Researcher: The target is a Crp/Fnr family transcriptional regulator from Pseudomonadota, possibly a single domain of it: MKDWEKRMLAAARDLEEGERETVIGFAEYLGQRGEKEERPTPEPVDIPRPEKESVVKAIRRLSATYPMLDKAKMLDETSQLMAEHTLQGREADSVIDELETVFYRHYERNFGTAGEDGE

The starting design is a 64-residue minibinder: SKEELRKILKRARAYKKELKEEIKREEERAKNGIEPDGLSVEELEKFLSVKEEEERIVKKLLAQ

A model of the two together, with the target as the first chain:
């Protein structure tokens, strides 16, 4: 079960029946609003990796590749990886490879097939 | 070693400059009503503050 689903169920569990119906109705309302053709897609945007780029450019590219991700939840990890380049001299390409893995992992955790990865 | 500290300082300054350019880019886009295409100004400012602190620490160590 995804993190937001767990939070939703925990928040709703102690509500009274009328309050739960209100929450469900609002969620259904928002879902119907999303029928308009301008809904964001959950798919990553196809942006090719250049042969050379800075770590900053890579973070911008990956943030644009995954616009659906909450970047605030990822700032500690991405800042840590940038610091490995600046403070420890880790190669930019190696840091960027790991950044790509971090973004993909967050994407899969939030938008992948829930119950299938079990791990 | 001071050689390693100078290398760190050079990298931190390069990334600080690059982050400032990215912030300026997103600020100009916002003035024209264009949404960020990657990180927001607020997110970029958090990265910049980290690089400013790295620079400050390394400069202090080099002065010892």
């Amino acid at each position: 079960m995804k993190d937001w689903e767990k939070r939703m169920l925990a928040a709703a569990r102690d509500l009274e029946e009328g309050e739960r119906e209100t929450v469900i109705g609002f969620a259904e309302y928002l879902g119907q609003r999303g029928e308009k053709e301008e809904r964001p897609t959950p798919e990553p945007v196809d942006i090719p990796r250049p042969e050379k780029e800075s770590v900053v450019k890579a973070i911008r590219r990956l943030s644009a590749t995954y616009p659906m991700l909450d970047k605030a939840k990822m700032l500690d990890e991405t800042s840590q990886l940038m610091a490995e380049h600046t403070l420890q001299g880790r190669e930019a390409d190696s840091v960027i490879d790991e950044l790509e893995t971090v973004f993909y992992r967050h994407y899969e955790r939030n938008f992948g097939t829930a119950g299938e990865d079990g791990e | 070693s001071k050689e390693e500290l100078r290398k760190i300082l050079k990298r931190a300054r390069a990334y600080k400059k690059e982050l400032k350019e990215e912030i300026k880019r997103e600020e100009e886009r916002a003035k024209n009503g264009i949404e960020p295409d990657g990180l927001s100004v607020e997110e970029l400012e958090k990265f910049l503050s980290v690089k400013e602190e790295e620079e400050r620490i390394v400069k202090k160590l080099l002065a010892q």

Where do they meet?

Modeller: Every structure and effect here is computed, and none is confirmed by experiment. The binder's two helices and connecting loop cover a mostly helical site. Target Val56, Ile59, Leu75, Met82 and Leu87 offer nonpolar surface, target Lys57, Arg60 and Lys71 bring positive charge, and target Ser54, His85 and Thr86 provide hydrogen bonds. Each variant is built on the best design so far, called the reference, and compared with it.

Researcher: What happens with p.Leu19Tyr, p.Phe47Arg and p.Val50Ile?

Modeller: Binder Leu19, in helix 1, rests on target Val56. In helix 2, Phe47 contacts target Ile59, Leu75, Thr78, Ser79 and Met82, while Val50 grazes target Ser79. The variant comes out ahead in the prediction and becomes the reference. Tyr19 stays on target Val56, Arg47 and Ile50 both meet target Leu75, and Arg47 hydrogen-bonds to target Thr78. That bond may offset the lost aromatic packing, but no single substitution can take the credit.

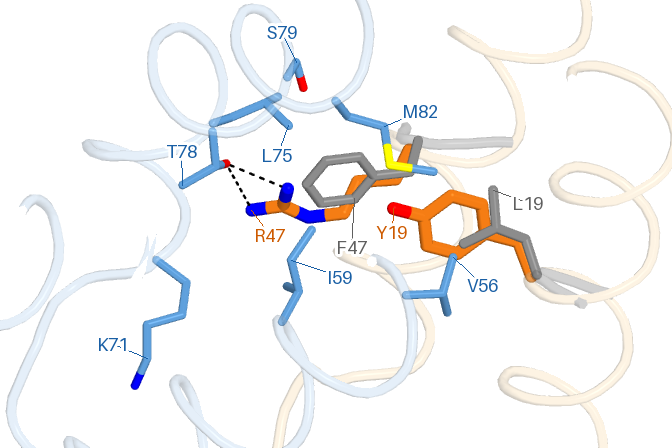
The substitutions p.Phe47Arg and p.Leu19Tyr, with old side chains gray, new ones orange, and target residues including Val56, Leu75 and Thr78 blue. Only one of the repeated predictions is pictured each time, with dashes for its possible hydrogen bonds; the description keeps to bonds found in a majority of the models.

Researcher: What about p.Lys59Glu?

Modeller: Binder Lys59, in helix 2, has no lasting contact with the target. The modelled interaction gets much weaker, and the binder cannot be placed reliably. Contacts do not explain this, though reversing a charge might disturb the binder's own electrostatics.

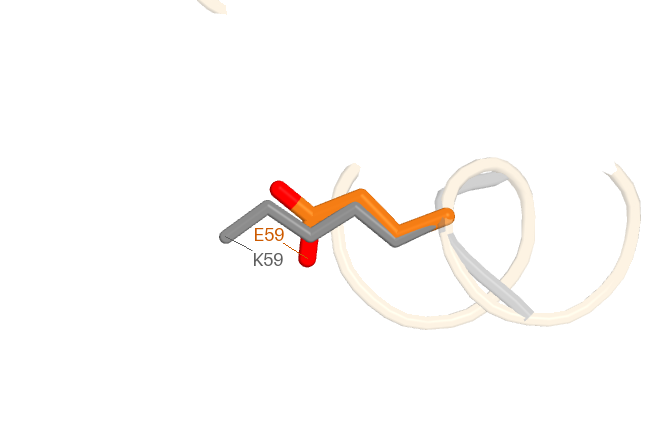
The substitution p.Lys59Glu, overlaid on the reference pose, with no target residue near enough to draw.

Researcher: And p.Ser40Thr?

Modeller: Ser40 sits in the binder's loop without a steady target partner. The substitution is predicted to stabilize the complex and is carried forward. Thr40 finds no partner either, and binder Ile50 leaves target Leu75, so the contacts offer no explanation. A branched side chain might restrain the loop.

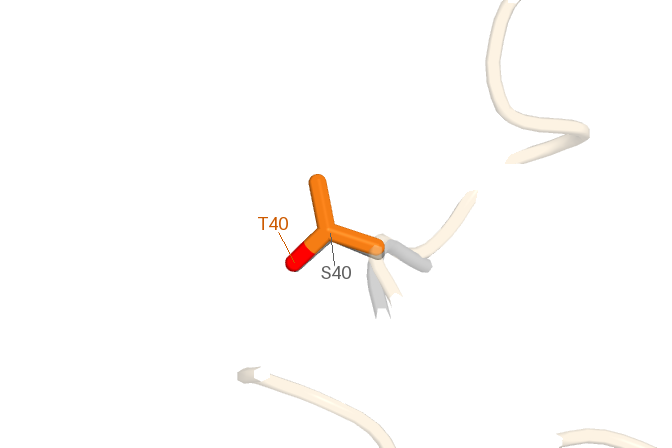
The substitution p.Ser40Thr, with no target residue within drawing range.

Researcher: How do p.Tyr19Met, p.Gly38Phe and p.Glu43Tyr fare together?

Modeller: Binder Tyr19 lies against target Val56, the loop's Gly38 brushes target Arg60, Ser63, Ala64 and Lys71, and Glu43 in helix 2 leans on target Lys71. This variant comes out far behind in the prediction, with no dependable binding arrangement. Two new rings could crowd the area around target Lys71, although losing the binder's Tyr19 could matter as much.

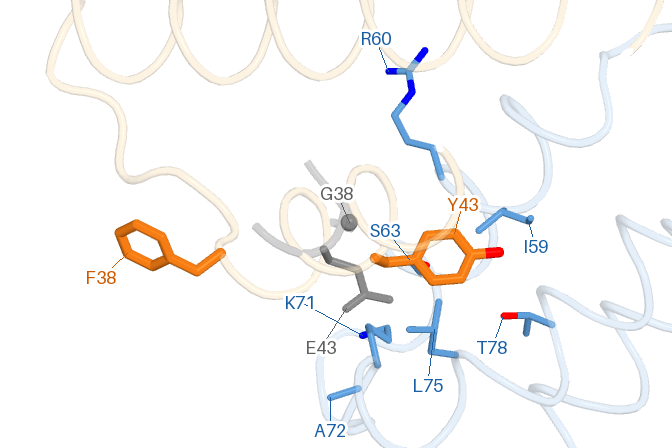
The substitutions p.Glu43Tyr and p.Gly38Phe, overlaid on the reference pose beside target Arg60, Ser63 and Lys71.

Researcher: What of p.Tyr15His, p.Gly38Thr and p.Arg47Asn?

Modeller: Tyr15, in binder helix 1, touches target Val56 and Met82 and hydrogen-bonds to target His85. Binder Gly38 only skims the surface, and Arg47 engages target Leu75 and Thr78. The combination is predicted to destabilize the complex severely, and no clear pose emerges. Histidine and asparagine may be too short to reach the old partners, or the loop may need glycine's flexibility.

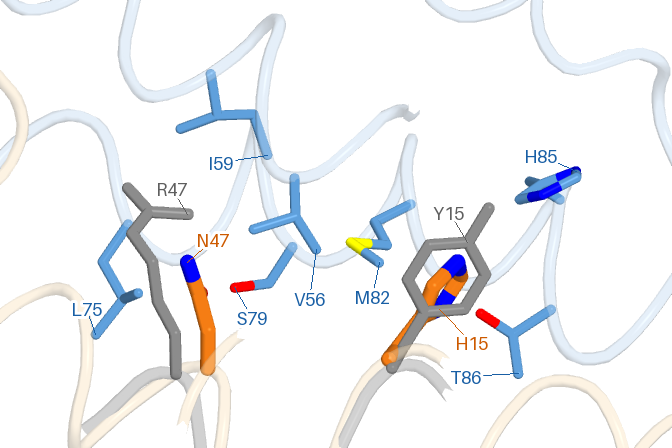
The substitutions p.Tyr15His and p.Arg47Asn, superimposed on the reference pose with target Val56, Leu75, Met82 and His85.

Researcher: Take p.Arg11Met, p.Asp37Asn and p.Leu39Met. What follows?

Modeller: Arg11, in binder helix 1, lies on target Thr86 and hydrogen-bonds to the backbone of target His85 and Thr86. In the binder's loop, Asp37 forms a salt bridge with target Arg60, and Leu39 contacts target Ser63 and Lys71. The modelled interaction gets far weaker. The binder docks differently, with Met11 on target Val56, Ile59, Arg60 and Met82, Met39 on target Asp76, and Asn37 just reaching target Lys73. Removing two charged anchors plausibly costs it the original orientation.

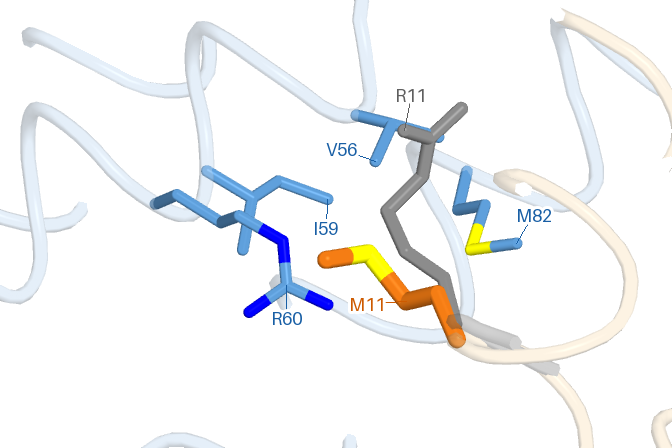
The substitution p.Arg11Met, with the old binder laid onto the new pose near target Val56, Ile59, Arg60 and Met82.

Researcher: What does p.Glu43Asp do?

Modeller: Binder Glu43 rests against target Lys71. With aspartate there, the variant comes out behind in the prediction. Asp43 hardly reaches target Lys71 and Ala72, and binder Asp37 loses its salt bridge to target Arg60. Since the charge is unchanged, glutamate's extra length seems to matter.

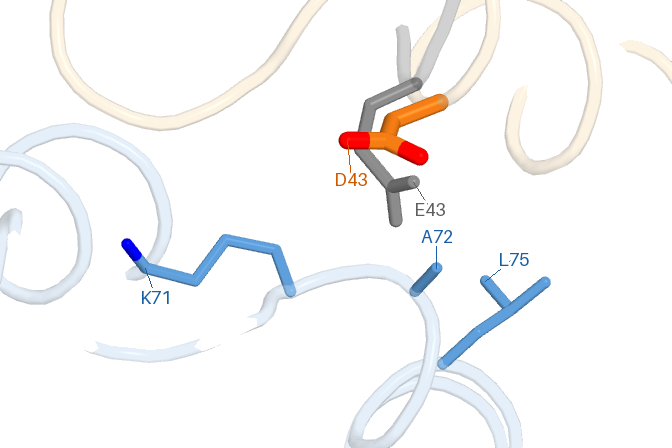
The substitution p.Glu43Asp beside target Lys71, Ala72 and Leu75.

Researcher: And p.Ala12Ile?

Modeller: Ala12, in binder helix 1, makes only glancing contact with target Thr86. The modelled interaction gets stronger, so this becomes the reference. Ile12 settles against target Thr86 and Leu87, probably filling space that alanine leaves empty. Binder Arg25 also stops pressing on the like-charged target Arg60.

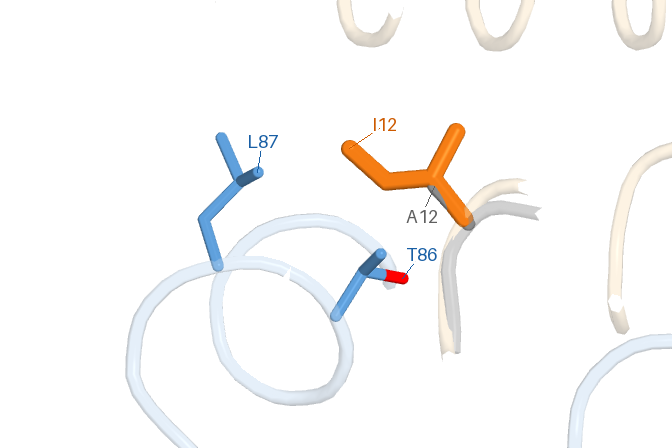
The substitution p.Ala12Ile with target Thr86 and Leu87.

Researcher: How about p.Ile8His?

Modeller: Binder Ile8, a helical turn earlier, sits against target Leu87. Histidine is predicted to destabilize the complex greatly, leaving the binder's position uncertain. A polar ring is likely a poor partner for that leucine.

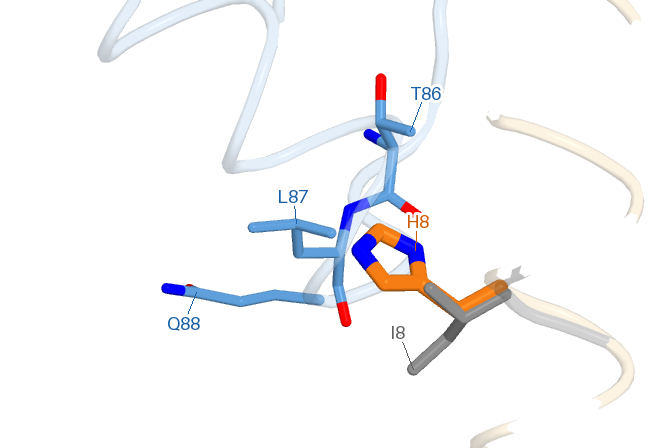
The substitution p.Ile8His, overlaid on the reference pose near target Thr86, Leu87 and Gln88.

Researcher: What is the effect of p.Arg11His?

Modeller: In this reference, binder Arg11 lies along target Thr86 and hydrogen-bonds to its backbone. The variant falls far behind in the prediction and has no trustworthy pose. Histidine probably lacks the reach to donate that bond at the end of the target helix.

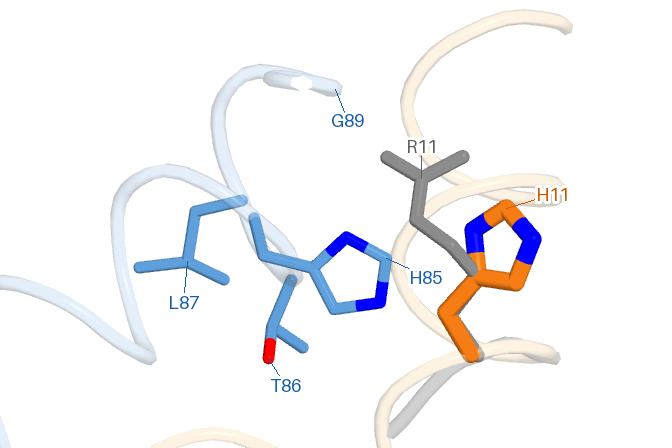
The substitution p.Arg11His, superimposed on the reference pose with target His85, Thr86 and Leu87.

Researcher: And of p.Glu18His?

Modeller: Glu18, in binder helix 1, hydrogen-bonds to target Ser54, touches target Val56 and forms a salt bridge with target Lys57. Here the modelled interaction gets much weaker. The binder adopts another pose, putting His18 against target Ile47, Arg61 and Ala64. This suggests that the carboxylate helps fix the helix in place.

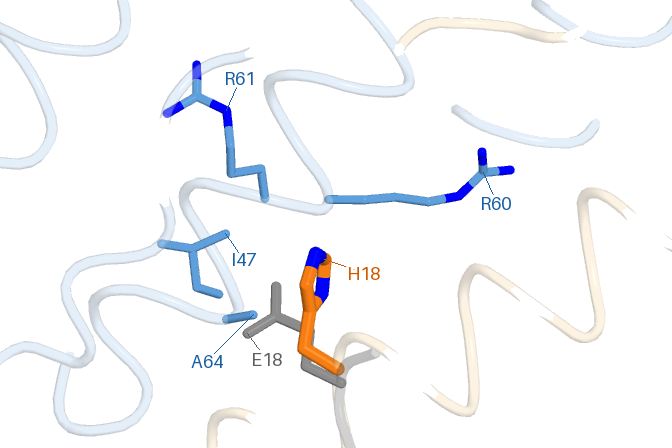
The substitution p.Glu18His, with the old binder laid onto the new pose beside target Ile47, Arg61 and Ala64.

Researcher: What comes of p.Asp37Ser, p.Leu39Trp and p.Arg47Tyr?

Modeller: Binder Asp37 pairs with target Arg60, Leu39 meets target Ser63 and Lys71, and Arg47 engages target Leu75 and Thr78. Together the substitutions are predicted to destabilize the complex by a wide margin. Tyr47 keeps both partners and the hydrogen bond, but Ser37 only brushes target Arg60 and Ala64, and Trp39 turns to target Val56, Ile59 and Arg60. The missing salt bridge and bulkier loop are the likelier causes, though neither is isolated.

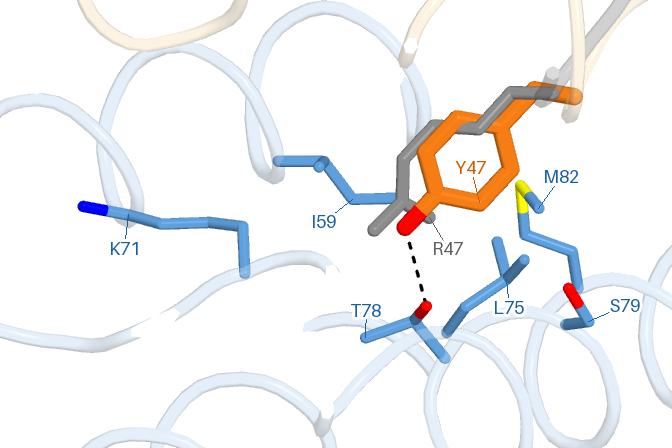
The substitution p.Arg47Tyr among target residues including Leu75, Thr78 and Met82.

Researcher: What does p.Tyr19Met do alone?

Modeller: Binder Tyr19 now spans target Val56 and Met82. In the prediction, methionine comes out far behind, without a reliable placement. A flexible chain may cover that patch less well than a rigid ring, which could also contribute to the earlier result with Met19.

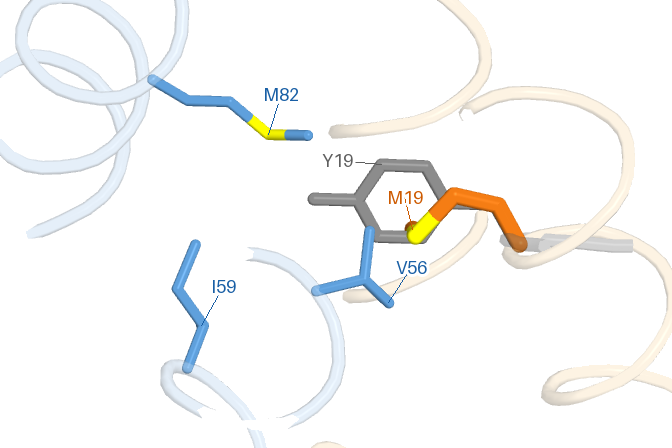
The substitution p.Tyr19Met, overlaid on the reference pose with target Val56, Ile59 and Met82.

Researcher: How does p.Lys51Glu compare?

Modeller: Lys51, in binder helix 2, contacts target Met82 and hydrogen-bonds to target Thr86. The modelled interaction is essentially unchanged, and the reference stays. Glu51 merely grazes both residues, and binder Ile12 loses target Leu87. The lysine's charge and hydrogen bond therefore appear dispensable.

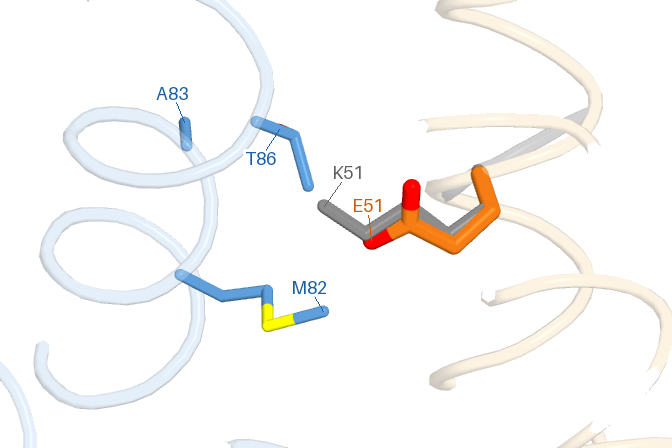
The substitution p.Lys51Glu near target Met82, Ala83 and Thr86.

Researcher: What about p.Glu18Lys, p.Tyr19Trp and p.Glu43Thr?

Modeller: Binder Glu18 engages target Ser54, Val56 and Lys57, Tyr19 covers target Val56 and Met82, and Glu43 meets target Lys71. This set is predicted to destabilize the complex heavily, and no convincing pose remains. Lys18 would plausibly repel target Lys57, but tryptophan's bulk and threonine's short reach may share the blame.

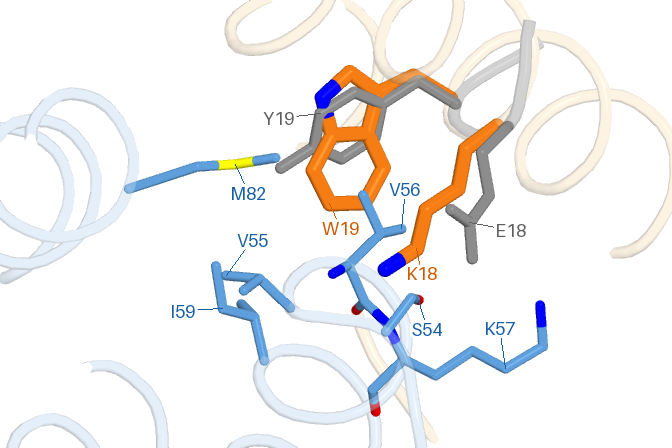
The substitutions p.Glu18Lys and p.Tyr19Trp, superimposed on the reference pose beside target Ser54, Val56, Lys57 and Met82.

Researcher: And p.Lys51Phe?

Modeller: Binder Lys51 again starts out touching target Met82 and bonded to target Thr86. The modelled interaction gets weaker. Phe51 lies against both, and some packing appears elsewhere, but binder Asp37 loses its salt bridge to target Arg60 while binder Arg25 moves back against that arginine. Accommodating the ring may shift the binder unfavorably.

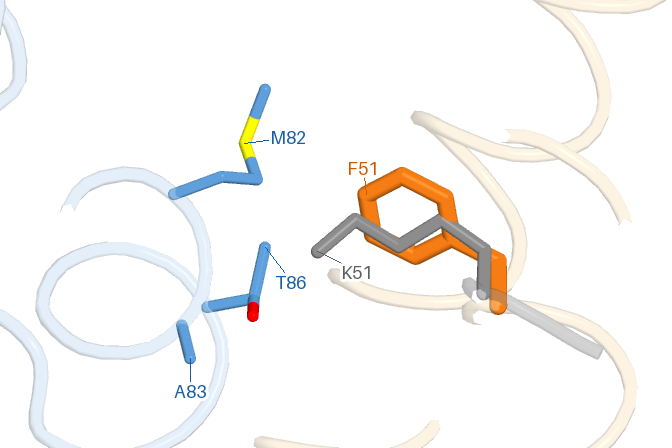
The substitution p.Lys51Phe with target Met82, Ala83 and Thr86.

Researcher: What happens with p.Lys46Arg?

Modeller: Lys46, in binder helix 2, lies across target Leu75. The variant comes out behind in the prediction. Arg46 keeps that contact and binder Leu39 gains target Ile59, but the salt bridges from binder Glu18 to target Lys57 and from binder Asp37 to target Arg60 disappear. The larger head group may nudge these distant pairs apart.

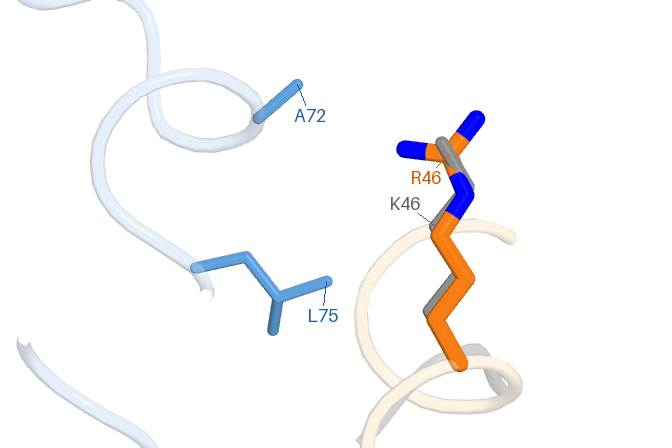
The substitution p.Lys46Arg beside target Ala72 and Leu75.

Researcher: How do p.Tyr15Val, p.Val58Thr and p.Lys60Arg fare?

Modeller: Binder Tyr15 contacts target Val56, Met82 and His85, with a hydrogen bond to the histidine. Binder Val58 and Lys60, in helix 2, have no consistent target partners. The combination is predicted to stabilize the complex and becomes the reference. Val15 nestles against target Met82 and Thr86, while binder Thr58 and Arg60 remain unengaged. Binder Ile12 loses target Leu87, and binder Lys51 loses its hydrogen bond. Compact packing at position 15 may explain the gain, but the other two substitutions could contribute indirectly.

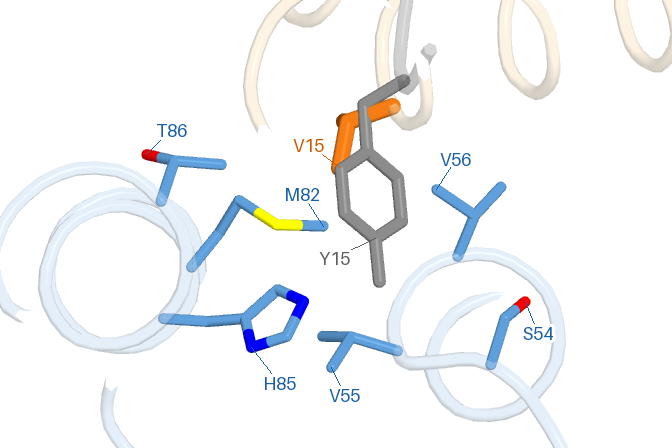
The substitution p.Tyr15Val among target residues including Val56, Met82, His85 and Thr86.

Researcher: Which design is best overall?

Modeller: That reference, which comes out far ahead of the start in the prediction and has a confidently modelled interface. It carries p.Ala12Ile, p.Tyr15Val, p.Leu19Tyr, p.Ser40Thr, p.Phe47Arg, p.Val50Ile, p.Val58Thr and p.Lys60Arg.

Its sequence is: SKEELRKILKRIRAVKKEYKEEIKREEERAKNGIEPDGLTVEELEKRLSIKEEEERITKRLLAQ

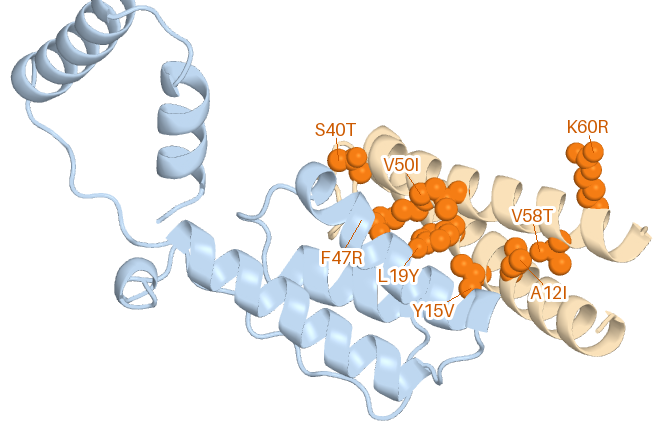
The whole final complex, with the target pale blue, the binder pale orange, and side chains that differ from the start as orange spheres.

Researcher: So what does this target want from a binder?

Modeller: On helix 1, the predictions favor a hydrophobic face: Ile8 against target Leu87, Ile12 against target Thr86, a compact Val15 against target Met82 and Thr86, and the ring of Tyr19 across target Val56 and Met82. A long hydrogen-bond donor, binder Arg11, reaches the backbone of target His85 and Thr86.

They also favor acids facing the target's basic residues: binder Glu18 at target Lys57, binder Glu22 and Asp37 at target Arg60, and the full length of binder Glu43 at target Lys71, which binder Leu39 also touches. On helix 2, Lys46 and Arg47 cover target Leu75, with Arg47 bonding to target Thr78, and binder Glu54 bonds to target Thr86.

In the binder, the predictions argue against histidine at 8, 11 or 18, methionine at 19, aspartate at 43, arginine at 46 and glutamate at 59. Position 51 tolerates either charge better than phenylalanine. Bulky loop residues are suspect, though they appear only in combinations. Above all, check the whole interface after each substitution, because several disfavored variants lose the salt bridge to target Arg60 through a change made elsewhere.